Substitutions in a nanobody designed against an anti-sigma factor antagonist

The target was an anti-sigma factor antagonist from an Acidobacteriota bacterium.

Target sequence: MIVGERRIGDVTVLDLKGRLVFDEGDAVLREHINALVEGGRTHIVLNLLDVTYVDSCGIGVLVSKFVSLRRKGGDLRLVHVTPRSRRLMEITKLMDVFRIFESEAEAIASFSGEPAA

Starting nanobody, numbered sequentially rather than by an antibody scheme: QVQLQESGGGLVQPGGSLRLSCAASGRTDKDSAMGWFRQAPGKGREFVASIFWDDGDTDYTDSVKGRFTISRDNAKNTMYLQMNNLKPEDTATYYCARGYFVPGVDPLLLFKHWGQGTQVTVSS

Structure prediction before any mutation:
Amino acid sequence: MIVGERRIGDVTVLDLKGRLVFDEGDAVLREHINALVEGGRTHIVLNLLDVTYVDSCGIGVLVSKFVSLRRKGGDLRLVHVTPRSRRLMEITKLMDVFRIFESEAEAIASFSGEPAA
Amino acid sequence: QVQLQESGGGLVQPGGSLRLSCAASGRTDKDSAMGWFRQAPGKGREFVASIFWDDGDTDYTDSVKGRFTISRDNAKNTMYLQMNNLKPEDTATYYCARGYFVPGVDPLLLFKHWGQGTQVTVSS
Repeated sequence: MIVGERRIGDVTVLDLKGRLVFDEGDAVLREHINALVEGGRTHIVLNLLDVTYVDSCGIGVLVSKFVSLRRKGGDLRLVHVTPRSRRLMEITKLMDVFRIFESEAEAIASFSGEPAA
Repeated sequence: QVQLQESGGGLVQPGGSLRLSCAASGRTDKDSAMGWFRQAPGKGREFVASIFWDDGDTDYTDSVKGRFTISRDNAKNTMYLQMNNLKPEDTATYYCARGYFVPGVDPLLLFKHWGQGTQVTVSS
């Protein structure tokens, strides 16, 4: 899995490409978000458009990092949730946990007026 | 693999005390929490208290604040719930759980691993 990073003000957009699965994509994403938090960046948008496959371990990383970010006063917000990812989040009852947006612009704007970390 | 085992339940009079224990096995994610939930007959499972495993930060449901204390012993990988000034309304099956806690998010969505439960009965 490949993680592209774009910085738009105090918002970081992560463009995920490939497989978000055990012992591959989950580790890559975890390490990337950990580094952003260490650098003081806690307003994160995940772009899931190019995620081709996701398993329960991949969803678990989303939950773990969501918790980590919320404890630091930030958030993990999602855009372009694919039918595959949506179905897995519905089965695990996680659709109500995340803020999910139809467009990247809306997701980025959702952080306007949020306290800086 | 995570395994959770509760103990310490029983019958107690109103105003009495009990201490519940939850022995955990397996590794703990640094961002994870342990918690206590309870389920009275004919009711849904409700959150009681949580503790972050890394730093010991705690949260409680309003009805138990000042009466219940959650704690942990990292050396024994064990969580405790000290229950004081017990009331008949506290009667329930108490469950130990592992997962995540975020204020403002329903804890039942984030706690995924559960013990078998221990019965607490508060009766005169």

All structures and binding outcomes described here were computed, and none was measured.

The first mutant carried Asp55Asn in the nanobody's CDR2, where the aspartate had formed a salt bridge with target Arg71. With this substitution included, the binder was predicted to track the starting design closely. The model could not place the mutant with confidence, but the charge appeared dispensable, perhaps because binder Asp57 had also paired with Arg71. The starting design remained the running best.

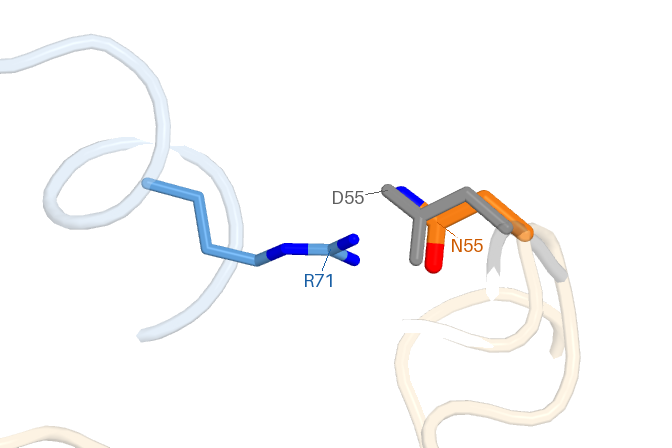
Asp55Asn beside target Arg71, with the old side chain in gray, the new one in orange and the target residue in blue. The close-ups each come from a single predicted structure, whose polar contacts are dashed; the discussion ignores those that don't recur across predictions.

The next mutant combined Tyr100Asp and Leu109Ile in CDR3. The tyrosine had rested against target Val63, Ser64 and Val67, and the leucine against target Lys93. According to the model, the pair likely diminished binding, and it was dropped. No reliable pose emerged, and this mutant alone could not show which substitution was responsible.

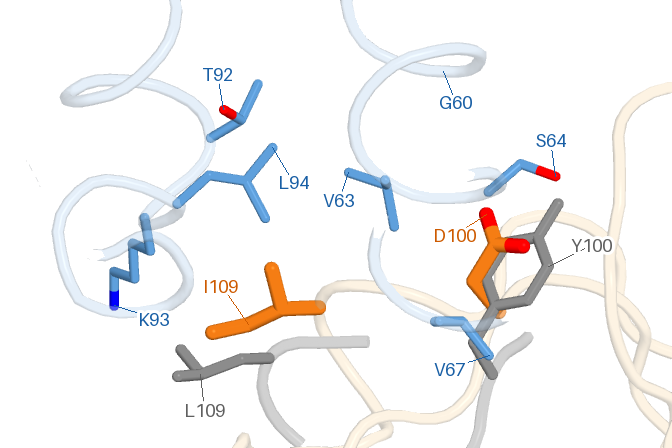
Tyr100Asp and Leu109Ile with target Gly60, Val63, Ser64, Val67, Thr92, Lys93 and Leu94.

Tyr100Asp was then made alone, replacing the ring that lay on target Val63, Ser64 and Val67. For this mutant, binding was expected to be weaker than the running best's, so it was not kept. The aspartate's contacts were uncertain, but a short, charged side chain is costly to strip of water and probably made a poor partner for the valines of that helix.

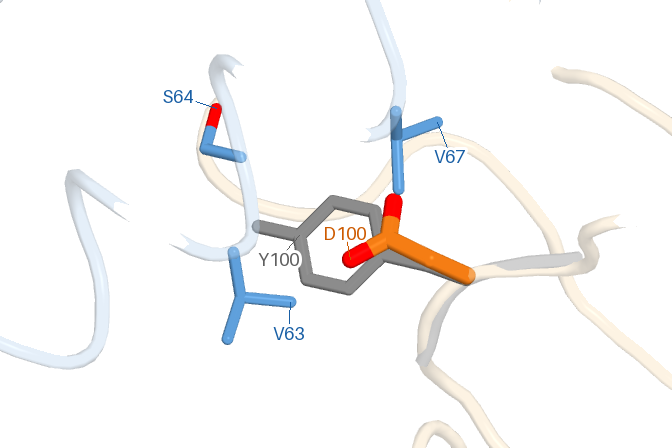
Tyr100Asp laid onto the earlier design's pose, with target Val63, Ser64 and Val67.

Phe52Tyr in CDR2 came together with Val105Ile in CDR3. The phenylalanine had packed against target Val67 and Arg71, while the valine had only grazed target Phe66, Arg70 and Val97. In the prediction, binding to the target probably improved, and this mutant became the running best.

Tyr52 kept the same partners, Ile105 settled against Phe66 and Val97, and binder Asp54 gained a salt bridge with Arg71. Isoleucine's extra carbon may have closed a gap to a hydrophobic patch, although neither substitution was tried alone and the credit belonged to the pair.

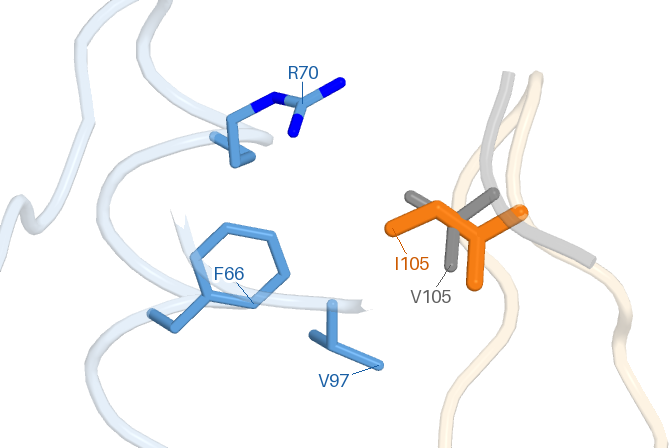
Val105Ile with target Phe66, Arg70 and Val97.

On this new background, Tyr52Ala reduced the side chain lying against target Val67 and Arg71 to a methyl group. The model suggested that this hindered recognition of the target, and Tyr52 stayed. It offered no dependable picture of the complex. Since both phenylalanine and tyrosine had reached those residues, a ring probably supplied surface that alanine could not.

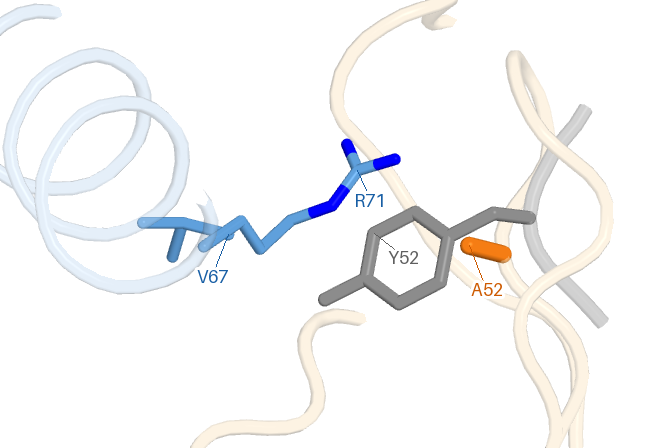
Tyr52Ala with target Val67 and Arg71.

Tyr100Ser altered the CDR3 tyrosine, which in the running best contacted target Val63 and Val67. As long as serine was present, the binder was predicted to underperform the running best by a wide margin, and the substitution was discarded. Its contacts could not be assigned. Serine retains a hydroxyl group but has no ring, which suggested that a hydroxyl close to the backbone was no replacement for tyrosine's reach and bulk.

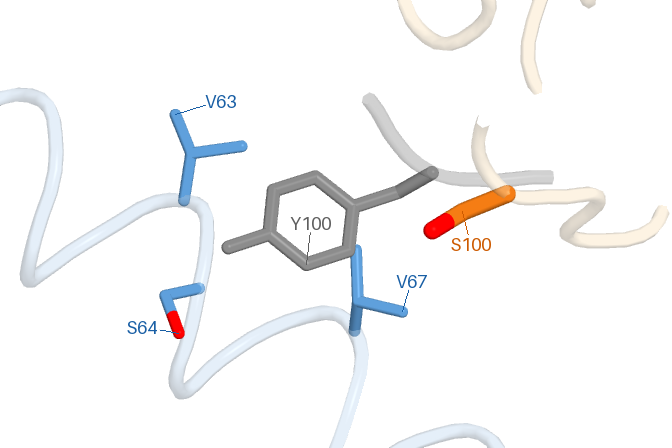
Tyr100Ser with target Val63, Ser64 and Val67.

Tyr100Asn exchanged the same ring, on target Val63 and Val67, for an amide. Going by the model, this likely diminished binding greatly, and the tyrosine was retained. The pose was again unresolved. Asparagine resembles aspartate without the charge, so the trouble with these small polar residues seemed to lie in lost nonpolar packing and not simply in charge.

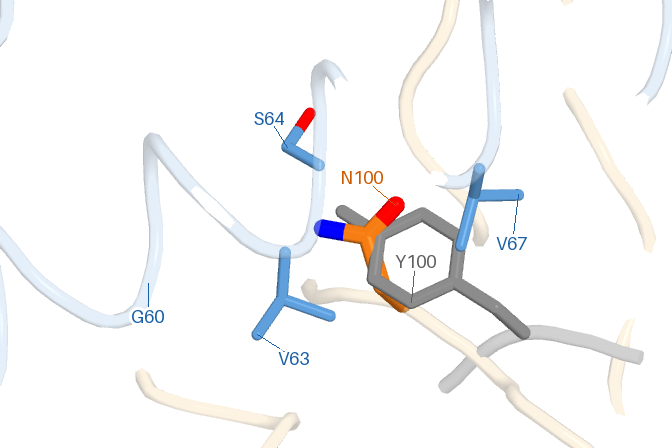
Tyr100Asn with target Gly60, Val63, Ser64 and Val67.

Another mutant paired Asp55Gly with Tyr100Ile, changing both an aspartate bridged to target Arg71 and the ring on target Val63 and Val67. Its binding was expected to be far weaker than the running best's, and neither substitution was carried forward. There was no trustworthy pose to inspect. Glycine may have loosened CDR2, and branched isoleucine may have fitted poorly where a flat ring had been, but the two effects could not be separated.

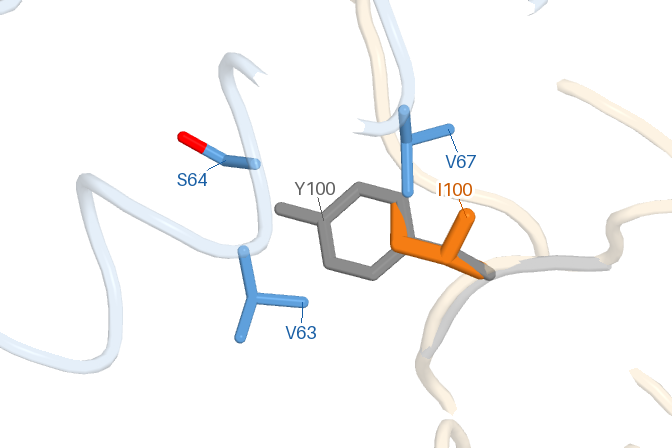
Tyr100Ile laid onto the earlier design's pose, with target Val63, Ser64 and Val67.

Asp55Arg reversed the charge of the CDR2 residue that paired with target Arg71. As modelled, binding probably deteriorated sharply, so Asp55 stayed. Although the arginine could not be located with confidence, repulsion from Arg71 or crowding by the longer side chain was a plausible cause. Either would fit the earlier tolerance of asparagine, since neutralizing a charge at similar size is a much milder change than reversing it.

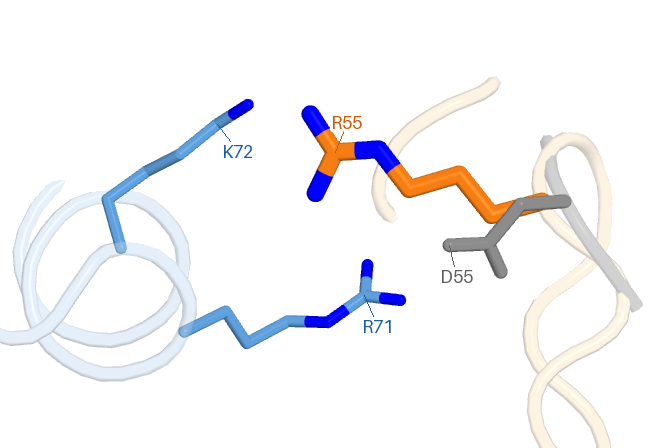
Asp55Arg laid onto the earlier design's pose, with target Arg71 and Lys72.

Val102Leu lengthened a CDR3 side chain that sat against target Val67 and Arg70 in the running best. The model suggested that this enhanced recognition of the target, and the mutant became the running best. Leu102 kept those contacts and also reached target Phe66, which the valine had touched in the starting design but no longer did. The longer hydrophobic side chain probably filled the space along this helix more completely.

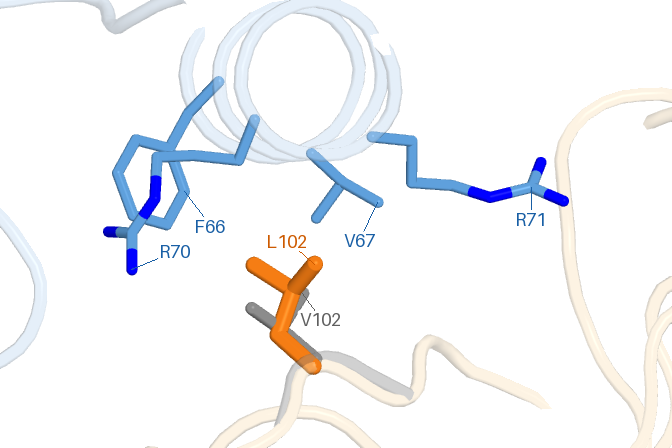
Val102Leu with target Phe66, Val67, Arg70 and Arg71.

With Leu102 in place, Tyr100Leu replaced a ring that now touched target Val63, Ser64 and Val67. With this substitution included, the binder was predicted to fall far short of the running best, and it was set aside.

Leu100 still met Val63 and Val67 but not Ser64. The nanobody also shifted on the target, and binder Lys112 lost a hydrogen bond to the backbone of target Thr92. Hydrophobicity alone thus seemed insufficient at position 100, where tyrosine's length and flat shape may have helped to seat the whole loop.

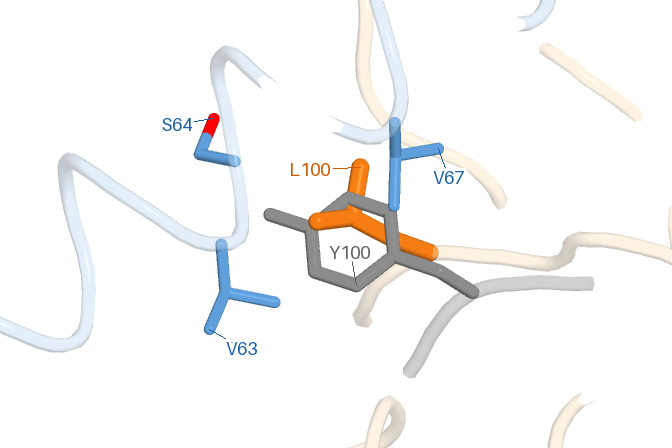
Tyr100Leu with target Val63, Ser64 and Val67.

Leu109Asp put a negative charge at a CDR3 position that lightly brushed target Lys93, Leu94 and Val97. From what the model said, it likely diminished binding, and the running best was unchanged. Asp109 made only marginal contact with Lys93 and Leu94, no longer reached Val97 and formed no salt bridge with the lysine. Despite the positive charge nearby, this spot appeared to prefer a nonpolar side chain.

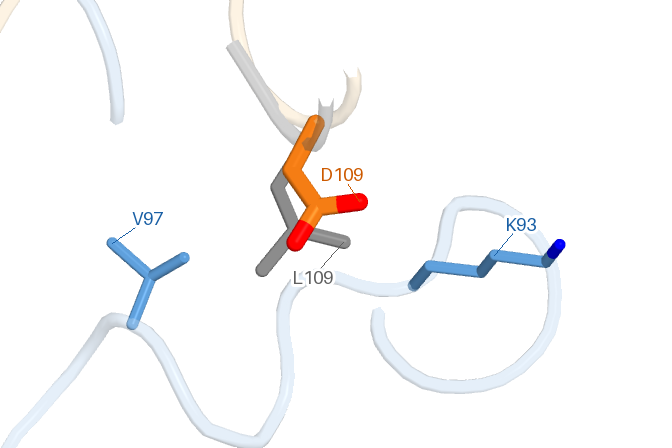
Leu109Asp with target Lys93 and Val97.

Lys112Asn shortened the CDR3 residue that hydrogen-bonded to the backbone of target Thr92. For this mutant, binding was expected to be on par with the running best's, and the substitution was not adopted. Asn112 had no consistent contact with the target. The lysine's bond therefore probably contributed little, as often happens when a flexible side chain can bond just as well to water.

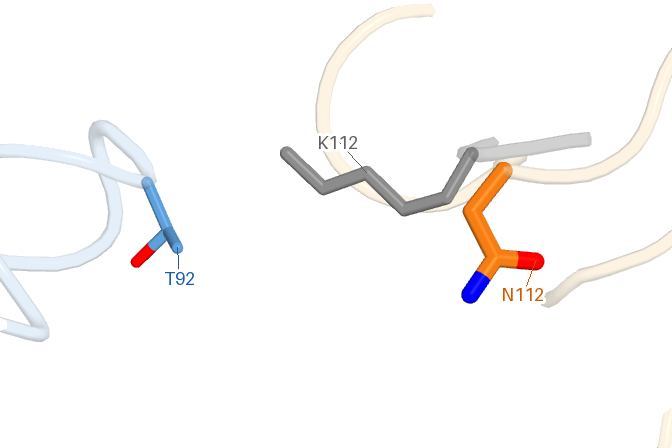
Lys112Asn with target Thr92.

Leu110Val took a carbon from the CDR3 side chain that leaned on target Val97. In the computation, binding probably deteriorated severely, and Leu110 was kept. The model did not settle on a pose, so the contacts left the size of the loss unexplained. Valine is shorter and branches closer to the backbone, and it may have failed to reach the target or disturbed the loop's shape.

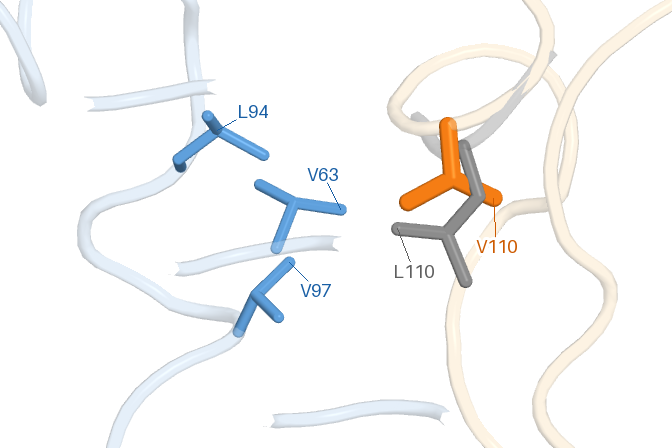
Leu110Val laid onto the earlier design's pose, with target Val63, Leu94 and Val97.

Leu109Ile, this time alone, moved the branch point of the side chain that skimmed target Lys93, Leu94 and Val97. The model suggested that it enhanced recognition of the target, making this mutant the running best.

Ile109 touched the same residues and target Thr92, all lightly, while binder Asp54 lost its salt bridge with target Arg71. These contacts did not clearly explain the gain. The same substitution had earlier been discarded alongside Tyr100Asp, a reminder that a combined mutant gives no verdict on each of its parts.

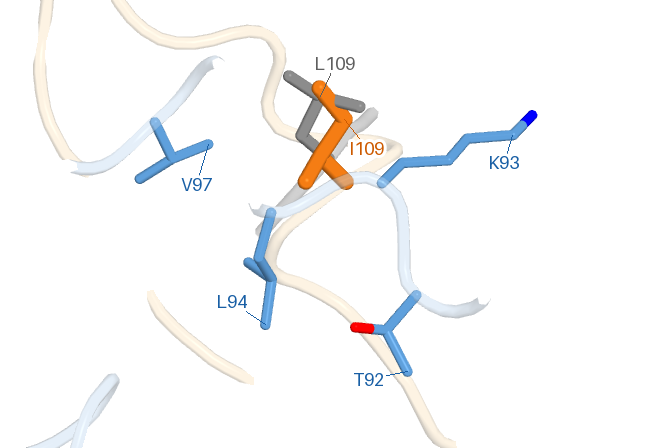
Leu109Ile with target Thr92, Lys93, Leu94 and Val97.

That mutant was the best design overall, carrying Phe52Tyr, Val102Leu, Val105Ile and Leu109Ile. It was predicted to bind far better than the starting nanobody, with moderate confidence in the modelled interface.

Final sequence: QVQLQESGGGLVQPGGSLRLSCAASGRTDKDSAMGWFRQAPGKGREFVASIYWDDGDTDYTDSVKGRFTISRDNAKNTMYLQMNNLKPEDTATYYCARGYFLPGIDPLILFKHWGQGTQVTVSS

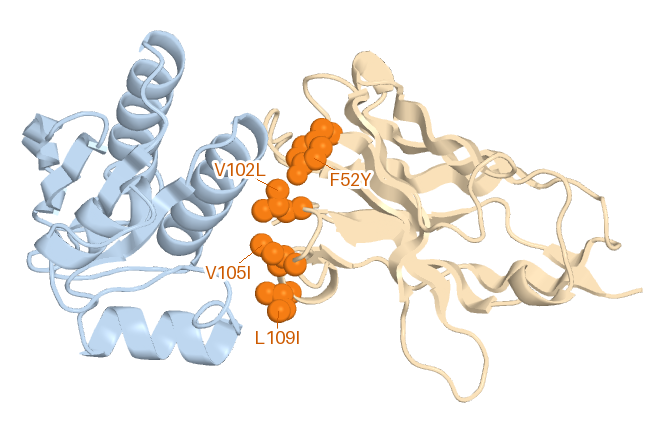
The whole final complex, with the target in pale blue, the binder in pale orange and the side chains that differ from the start as orange spheres.

Taken together, the predictions favored a binder that covered the target's helical surface at Val63, Phe66 and Val67, along with nearby Val97, using aromatic and well-fitted aliphatic side chains. On the binder, tyrosine at position 100 was preferred to every replacement tried, and position 52 favored a ring over alanine. Leucine suited positions 102 and 110, and isoleucine suited position 109 and, in company with Tyr52, position 105. Around this core, binder Asp55 and Asp57 paired with target Arg71, while binder Asp31, which was never varied, engaged target Ser64 and Lys65.

The predictions were tolerant of asparagine at binder positions 55 and 112, suggesting that those polar contacts mattered less than the packing. They argued against small polar residues or leucine at position 100, a shorter side chain at 52 or 110, aspartate at 109, and arginine at 55, opposite the target's Arg71.